The target was a YlxR family protein from an Oscillospiraceae bacterium.

Target sequence: MKPQRMCVVCREMKEKDQLVRVVKTKESVAIDPTLRASGRGAYVCKSAECIKNAQKRGALERSFSMKISPEIYSALEAMVSDAE

Starting nanobody, numbered sequentially like the target: QVQLQESGGGLVQAGGSLRLSCAASGGTSSILWIAWFRQAPGKAREFAAGILWVGDITDYEDSVKGRFTISRDNAKNTMYLQMNSLKPEDTAVYYCAASTMYDLRIRRRTDFYDYWGKGTQVTVSS

The predicted pose of the binder on its target:
Amino acid sequence: MKPQRMCVVCREMKEKDQLVRVVKTKESVAIDPTLRASGRGAYVCKSAECIKNAQKRGALERSFSMKISPEIYSALEAMVSDAE
Amino acid sequence: QVQLQESGGGLVQAGGSLRLSCAASGGTSSILWIAWFRQAPGKAREFAAGILWVGDITDYEDSVKGRFTISRDNAKNTMYLQMNSLKPEDTAVYYCAASTMYDLRIRRRTDFYDYWGKGTQVTVSS
């Protein structure tokens, strides 16, 4: 079985290929879909609904206890829109 | 393993235009951010322009804004740099570079990038 992670928005457990990782490092916040970076990760479904709700509800802001640039949310939306 | 191949460099008069291409192959689905760097003689390799691989977010170094346009063609796995109003100061080896991550604070640093092409020479004569 492939490992699962919980989406911080919908709180459903999903396989990693259904999720995108956002990571807080010492230097910044990054989108890290290949799981390369060290740091605290939060996972969001590869779905426009979950990404929009993440921004609306401040899910990444709560996960990381910091402000999150709107550009991060825009990049997440772009990844999902092209894949669809 | 991602491979990057630049083309389109050459000699051009000041005020002229060139279009560079960067063809990506191998595991291109792992690319998230892709960029052009340039290295003038005797200088460090410096960021010129970057673009989200599957989106429209772009970043331009100030000295090229309004003159250079970065773009991509998803069907061909190719990134382009349209360079207009070229100046002798634009003379450099231009490198294609790609990262598996997106990070708005460090995307201009060379150590952010996982893959590099071999470079293509652009020479702008006065």

All structures and outcomes described here were predicted by computation, and none was measured in an assay.

## Variant 1: L32Y

The L32Y variant showed far poorer predicted binding than the starting design, which remained the incumbent. L32, in CDR1 of the binder, had rested against target I31, P33 and M79, a nonpolar patch where a strand, a loop and a helix meet. With tyrosine, the complex could not be modelled reliably. The rigid ring and its hydroxyl may have been too large or too polar for this site.

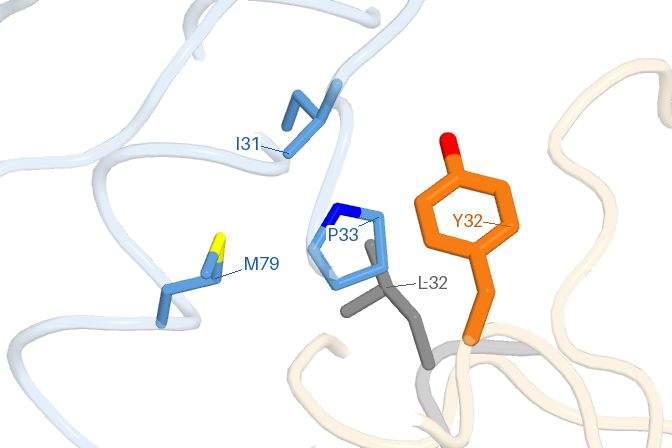
L32Y beside target I31, P33 and M79, with the old side chain in gray, the new one in orange and target residues in blue. Dashes in these pictures mark polar contacts in a single prediction; the text counts only contacts that most of the models share.

## Variant 2: L32M + I57F + L104Y

The L32M + I57F + L104Y variant was predicted to bind much less tightly than the incumbent. Besides L32, it altered I57 in CDR2, which lay along target helix residues E71, S74 and A75, and L104 in CDR3, which met target E71 and I72. No dependable binding mode emerged. Two new aromatic rings might have crowded the helix, but the three effects could not be separated.

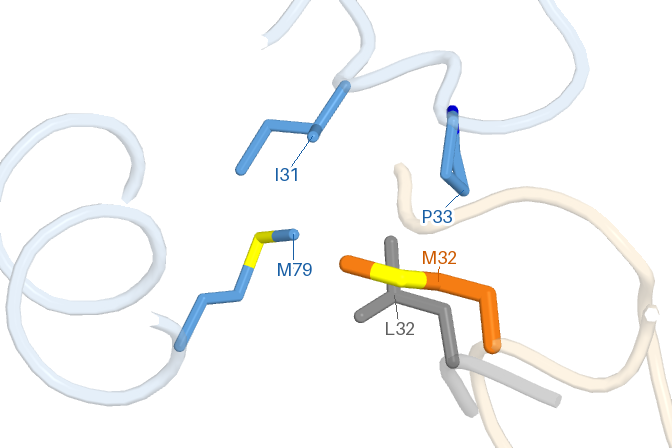
L32M with target I31, P33 and M79.

## Variant 3: G55P + Y102K + L104I

With the incumbent as the baseline, G55P + Y102K + L104I sharply lowered predicted affinity. Binder Y102, in CDR3, had paired its backbone with target I31, contacted I31, E71, I72 and A75, and hydrogen-bonded to E71. The placement of the variant was uncertain. Lysine would bring a charge into largely nonpolar surroundings, although proline in CDR2, near target A78 and D82, or altered branching at position 104 could also have contributed.

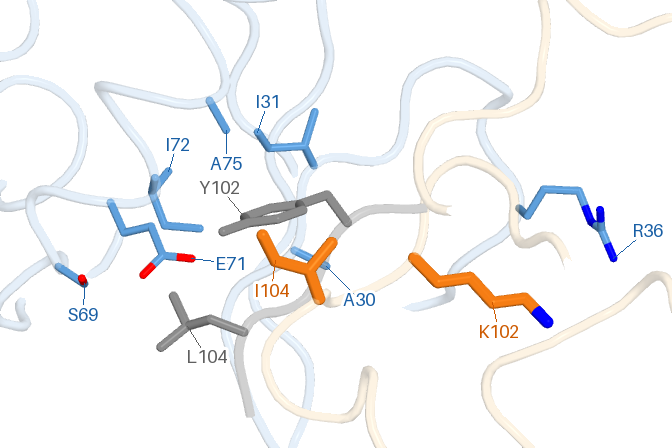
Y102K and L104I laid onto the earlier design's pose, with target residues including I31, E71, I72 and A75.

## Variant 4: Y102F + D103M

The Y102F + D103M variant showed poorer binding in the prediction. Phenylalanine preserved the backbone pairing and packing of tyrosine but could not hydrogen-bond to target E71. Methionine still lay against target A30 but lost the hydrogen bond from binder D103 to target S28. Binder L104 gained backbone hydrogen bonds to target S28 and V29 and a contact with S69, which apparently did not compensate. Either replacement could have been responsible.

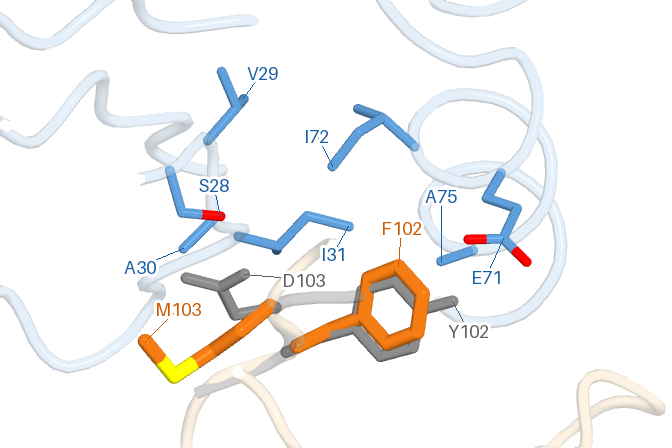
Y102F and D103M with target residues including S28, A30, I31 and E71.

## Variant 5: R107H

Taken alone, R107H was expected to make binding far weaker than that of the incumbent. R107, in CDR3, had formed a salt bridge with E71 on the target helix, and with histidine the binder could no longer be placed with confidence. Histidine is shorter and mostly uncharged at neutral pH, so the result suggested a need for the reach or charge of arginine.

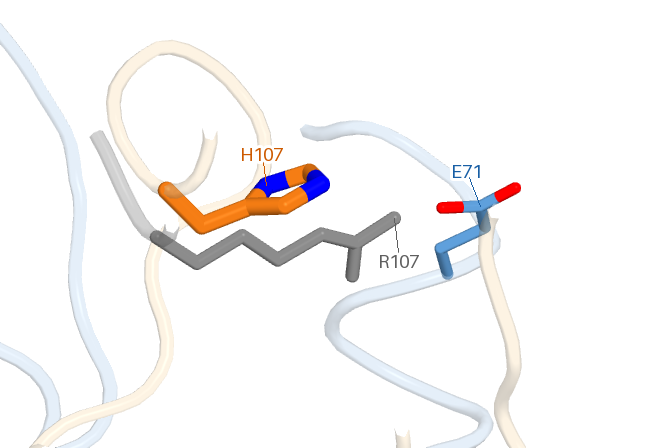
R107H with target E71.

## Variant 6: L104P + R105A

Relative to the incumbent, L104P + R105A raised predicted affinity, and both replacements were carried forward. Proline maintained the packing of leucine against target E71 and I72, whereas alanine only grazed target S28, on which the arginine had rested. Binder I57 and Y102 both lost contact with E71, including the tyrosine's hydrogen bond. The contacts therefore did not explain the gain. Proline may have stiffened CDR3 in a useful shape, but its effect was not isolated.

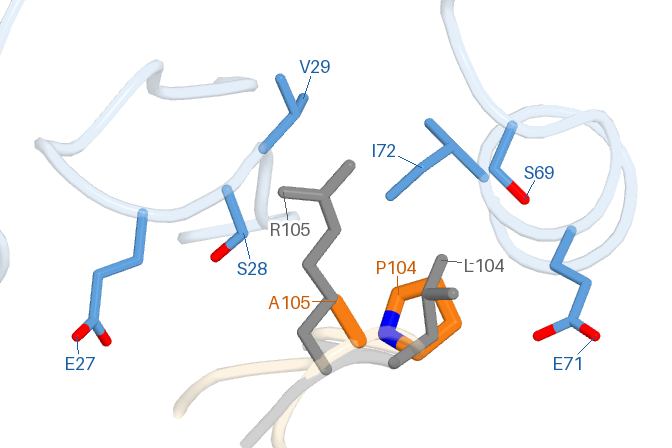
L104P and R105A with target residues including S28, E71 and I72.

## Variant 7: S30T + V54I + P104E

The S30T + V54I + P104E variant displayed weaker predicted binding than the new incumbent. In CDR1, threonine made fuller contact with target T34, and in CDR2, isoleucine met target D82 as valine had. Glutamate at binder position 104 hydrogen-bonded to target S69, but lost contact with I72 and brought its negative charge close to E71. Repulsion was a plausible cause, even though binder I57 and Y102 regained their contacts with E71.

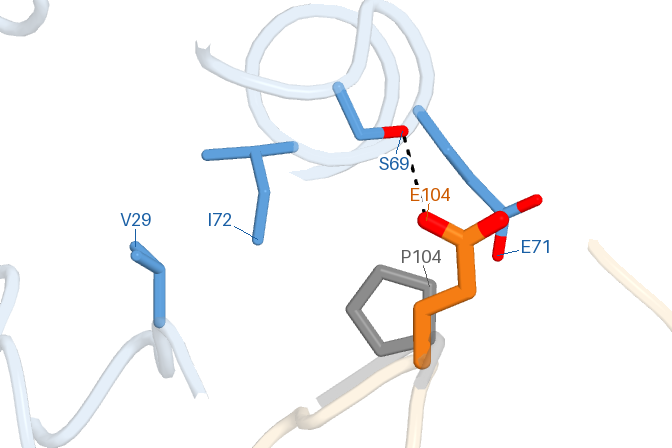
P104E with target V29, S69, E71 and I72.

## Variant 8: L32T + Y102I + D103Q

The L32T + Y102I + D103Q variant was modelled as binding less tightly than the incumbent. The smaller, more polar threonine kept target P33 but no longer reached I31 or M79. Isoleucine at binder position 102 retained the backbone pairing and picked up M79, while glutamine added a hydrogen bond to target T25. Binder I106 also gained contact with target E27. These additions may have been outweighed by thinner packing at position 32 or the missing aromatic ring.

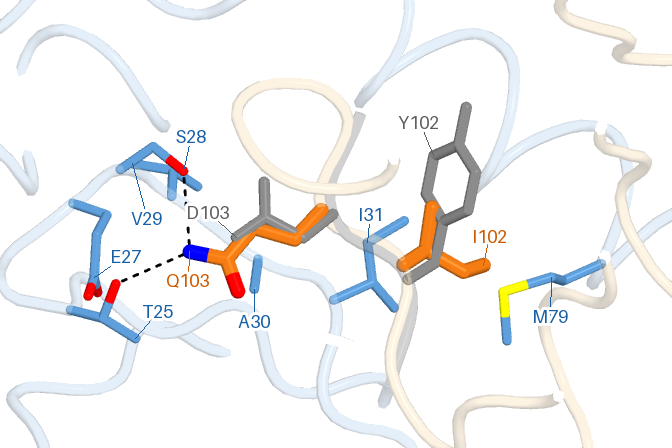
Y102I and D103Q with target residues including T25, S28, A30, I31 and M79.

## Variant 9: P104E

Measured against the incumbent's prediction, P104E lowered the computed affinity, showing that this part of variant 7 was unfavorable by itself. Glutamate again exchanged packing on target I72 for a hydrogen bond to S69 and an approach to the like-charged E71. Binder Y102 gained contacts with E71 and I72, while binder G55 lost a backbone hydrogen bond to target D82. The site appeared to prefer a nonpolar side chain to an acid.

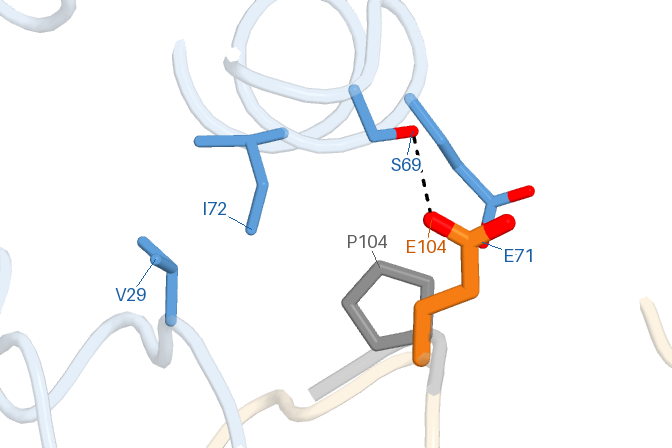
P104E shown among target V29, S69, E71 and I72.

## Variant 10: T100S

The T100S variant showed poorer modelled binding. T100, in CDR3, had only brushed target I31, P33, T34 and R36, and serine kept similarly marginal contact with the first three. So small a change in contacts hardly accounted for the result. Removing the methyl group may have left the binder loop more flexible.

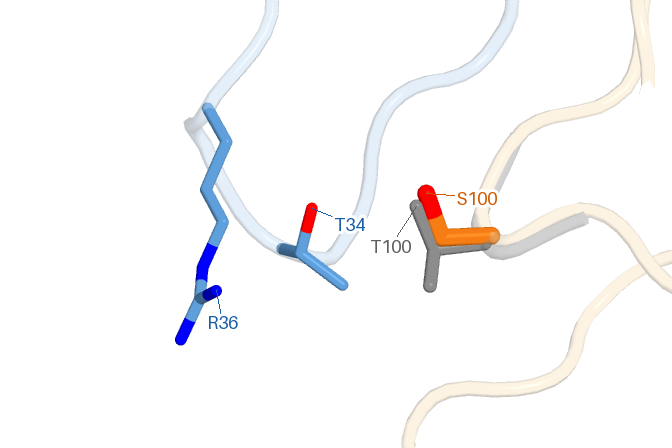
T100S with target T34 and R36.

## Variant 11: S30E + G55K + T100P

The S30E + G55K + T100P variant was predicted to bind more tightly than the incumbent and took its place. Lysine traded the glycine's backbone hydrogen bond to target D82 for packing on A78 and a hydrogen bond to S81. Proline settled against target T34, while the new glutamate lay just within reach of target R36. Binder V54 gained contact with target M79, and binder I57 lost A75. Broader coverage of the far end of the helix and a more rigid CDR3 were both possible explanations, and no replacement could be credited individually.

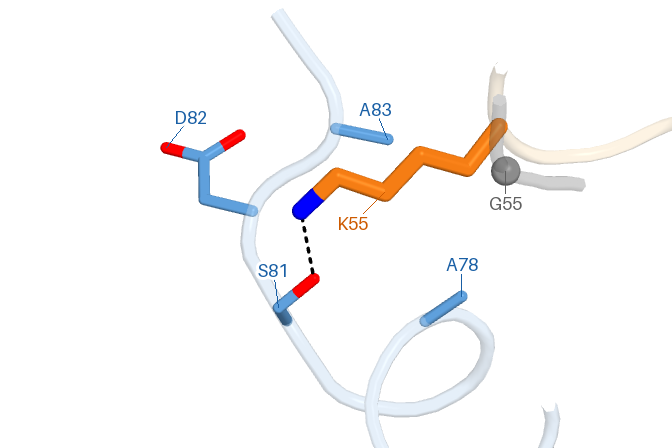
G55K with target A78, S81, D82 and A83.

## Variant 12: L52I + P104S

Compared with the incumbent, L52I + P104S greatly reduced predicted affinity. Isoleucine in CDR2 still met target A75, but serine lost I72 and scarcely reached E71. Binder V54 lost target M79 and binder K55 lost its bond to S81, although I57 and Y102 gained helix contacts. As with glutamate, a polar residue at position 104 had given up I72, which may have mattered, though an effect of L52I could not be excluded.

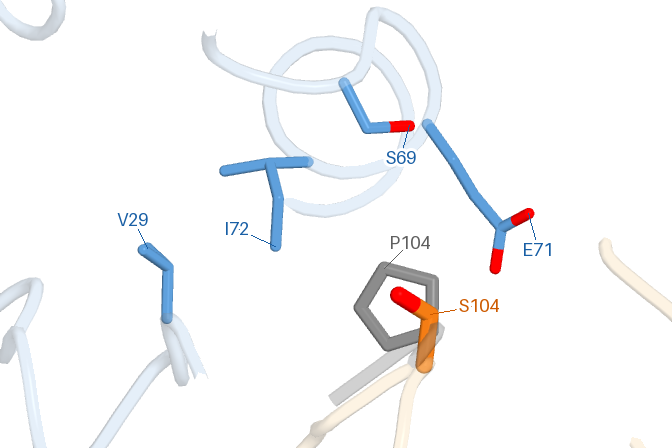
P104S with target V29, S69, E71 and I72.

## Variant 13: Y102F

The Y102F variant showed better predicted binding and became the incumbent. Phenylalanine kept the backbone pairing with target I31 and the packing on I31 and A75, and added E71 and I72. The tyrosine hydroxyl had no hydrogen bond to the target in this background, so its removal probably let the ring settle against the helix at little cost. The same replacement had fared differently in variant 4, where it was accompanied by D103M and broke an existing bond to E71.

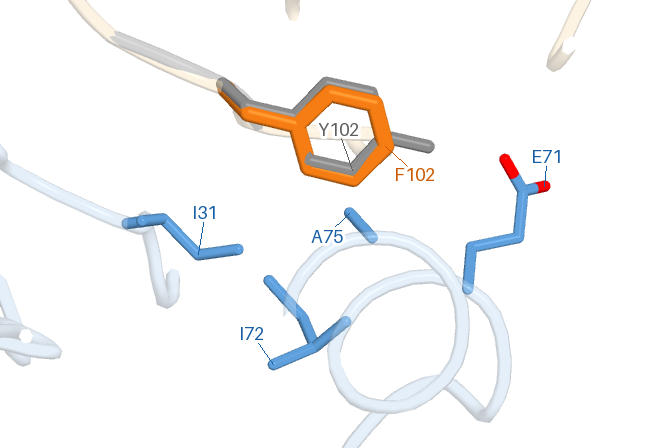
Y102F with target I31, E71, I72 and A75.

## Variant 14: P100L + R107M

The P100L + R107M variant was expected to bind less tightly than the incumbent. Leucine contacted target T34 just as proline had, whereas methionine lost the salt bridge with target E71 and found no stable partner. The missing charge was the more evident explanation, but losing the backbone constraint of proline may also have played a part.

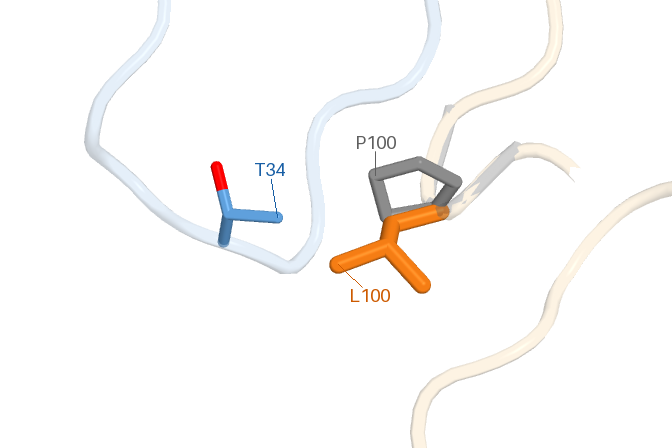
P100L with target T34.

## Variant 15: L52G + I57R

With the incumbent as the reference, L52G + I57R lowered predicted affinity by a wide margin. Arginine gave up the isoleucine's contact with target S74 to form a salt bridge with E71, while glycine, having no side chain, lost the packing on target A75. Another positive charge at E71 apparently could not make up for the lost nonpolar cover of the helix or a looser CDR2.

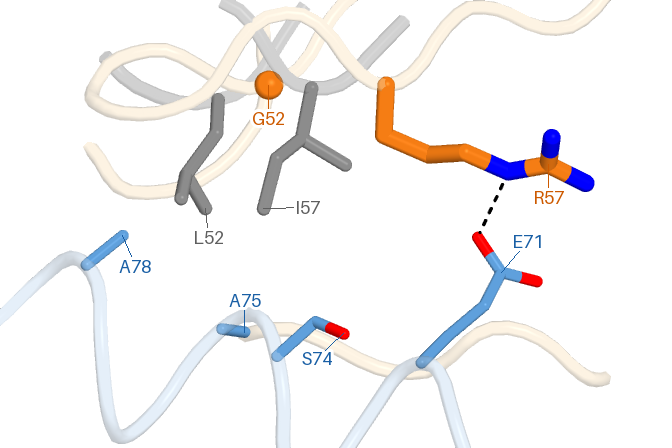
I57R and L52G with target E71, S74, A75 and A78.

## Variant 16: D103L + R107P

The D103L + R107P variant showed much poorer computed binding, and no reliable structure of the complex was obtained. Neither new side chain could reproduce the polar interaction of its predecessor, namely the hydrogen bond from binder D103 to target S28 and the salt bridge from binder R107 to target E71. Proline might also have distorted CDR3.

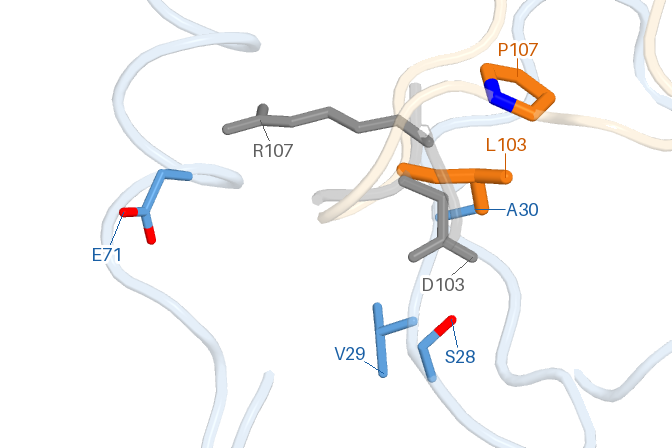
D103L and R107P with target S28, V29, A30 and E71.

## Variant 17: R107I

On its own, R107I was predicted to leave the binder far more weakly bound than the incumbent. Isoleucine made no lasting contact with the target, and the salt bridge to E71 disappeared. Every variant with histidine, methionine, proline or isoleucine here had now fared worse, which supported a preference for a long, positively charged side chain.

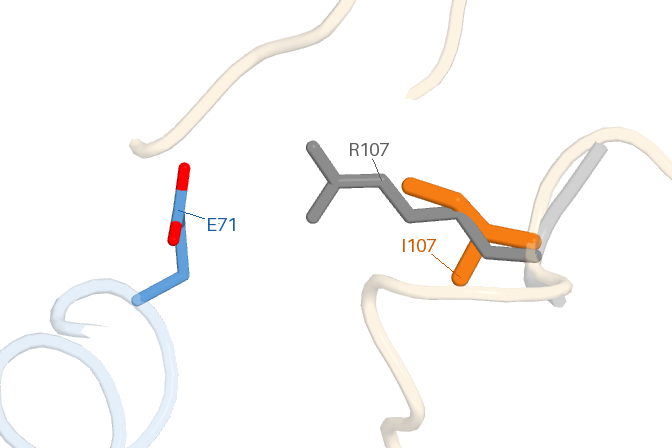
R107I with target E71.

## Variant 18: P100T + M101L + F102Y

Against the incumbent, P100T + M101L + F102Y decreased predicted affinity. Threonine still met target T34, and leucine added target A30 to the contacts that methionine had made with D32 and A37. Tyrosine, however, lost target E71 and I72, reversing the gain of variant 13 and probably contributing to the decline. CDR2 contacts also changed, as binder L52 lost target A75, V54 lost A78, and I57 moved from S74 to A75.

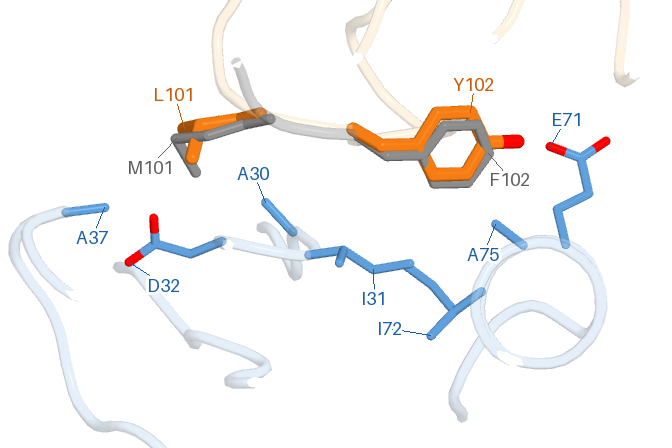
F102Y and M101L with target residues including A30, D32, A37, E71 and I72.

## Variant 19: M101V

The M101V variant showed weaker binding in the prediction. M101, in CDR3, had extended across target loop residues D32 and A37, whereas the shorter valine only skimmed A30, I31 and D32. A new salt bridge between binder E30 and target R36 did not offset the change, suggesting that the reach of methionine mattered more.

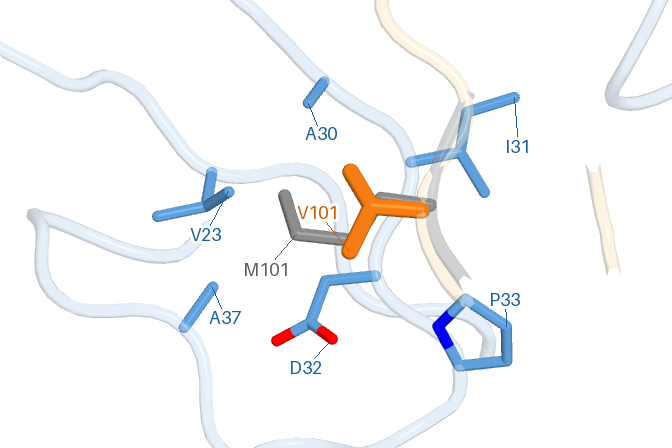
M101V with target residues including A30, I31, D32 and A37.

## The final design and the target's preferences

The best design was variant 13, which carried S30E + G55K + T100P + Y102F + L104P + R105A. Its interface was modelled with confidence, and it was predicted to bind far better than the starting nanobody.

Final sequence: QVQLQESGGGLVQAGGSLRLSCAASGGTSEILWIAWFRQAPGKAREFAAGILWVKDITDYEDSVKGRFTISRDNAKNTMYLQMNSLKPEDTAVYYCAASPMFDPAIRRRTDFYDYWGKGTQVTVSS

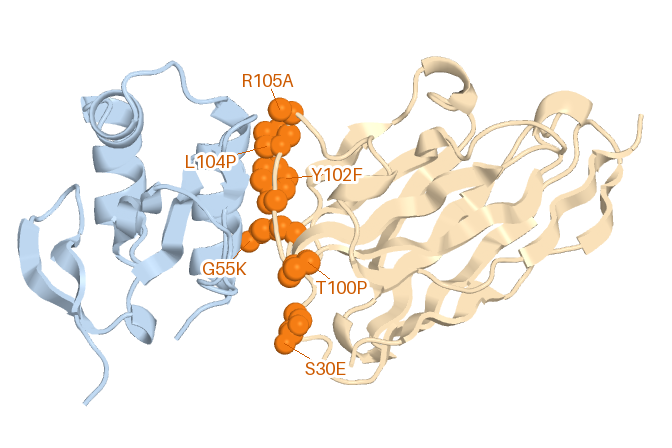
The whole final complex, with the target in pale blue, the binder in pale orange and side chains that differ from the start as orange spheres.

The predictions favored nonpolar coverage of the surface between the target strand bearing I31 and the helix running from E71 to D82. At its center, binder position 102 paired its backbone with I31 and did best as phenylalanine. Around it, the preferred residues were leucine at 32 against target I31, P33 and M79, the long methionine at 101 against D32 and A37, and proline at 100 and 104, although each proline arrived alongside other replacements. In CDR2, L52, V54, K55 and I57 covered the helix, but their separate contributions were not established.

Among the polar contacts, the predictions most clearly favored arginine at 107 opposite target E71. Binder D103 kept its hydrogen bond to target S28, with weaker evidence for its importance, and the salt bridge from binder R109 to target E27 persisted untested. The changes to avoid were removing the charge at 107, placing an acid and probably other polar residues at 104, introducing tyrosine at 32, and shortening the side chain at 100 or 101. New hydrogen bonds and salt bridges repeatedly failed to improve predicted binding when they came with a loss of nonpolar packing.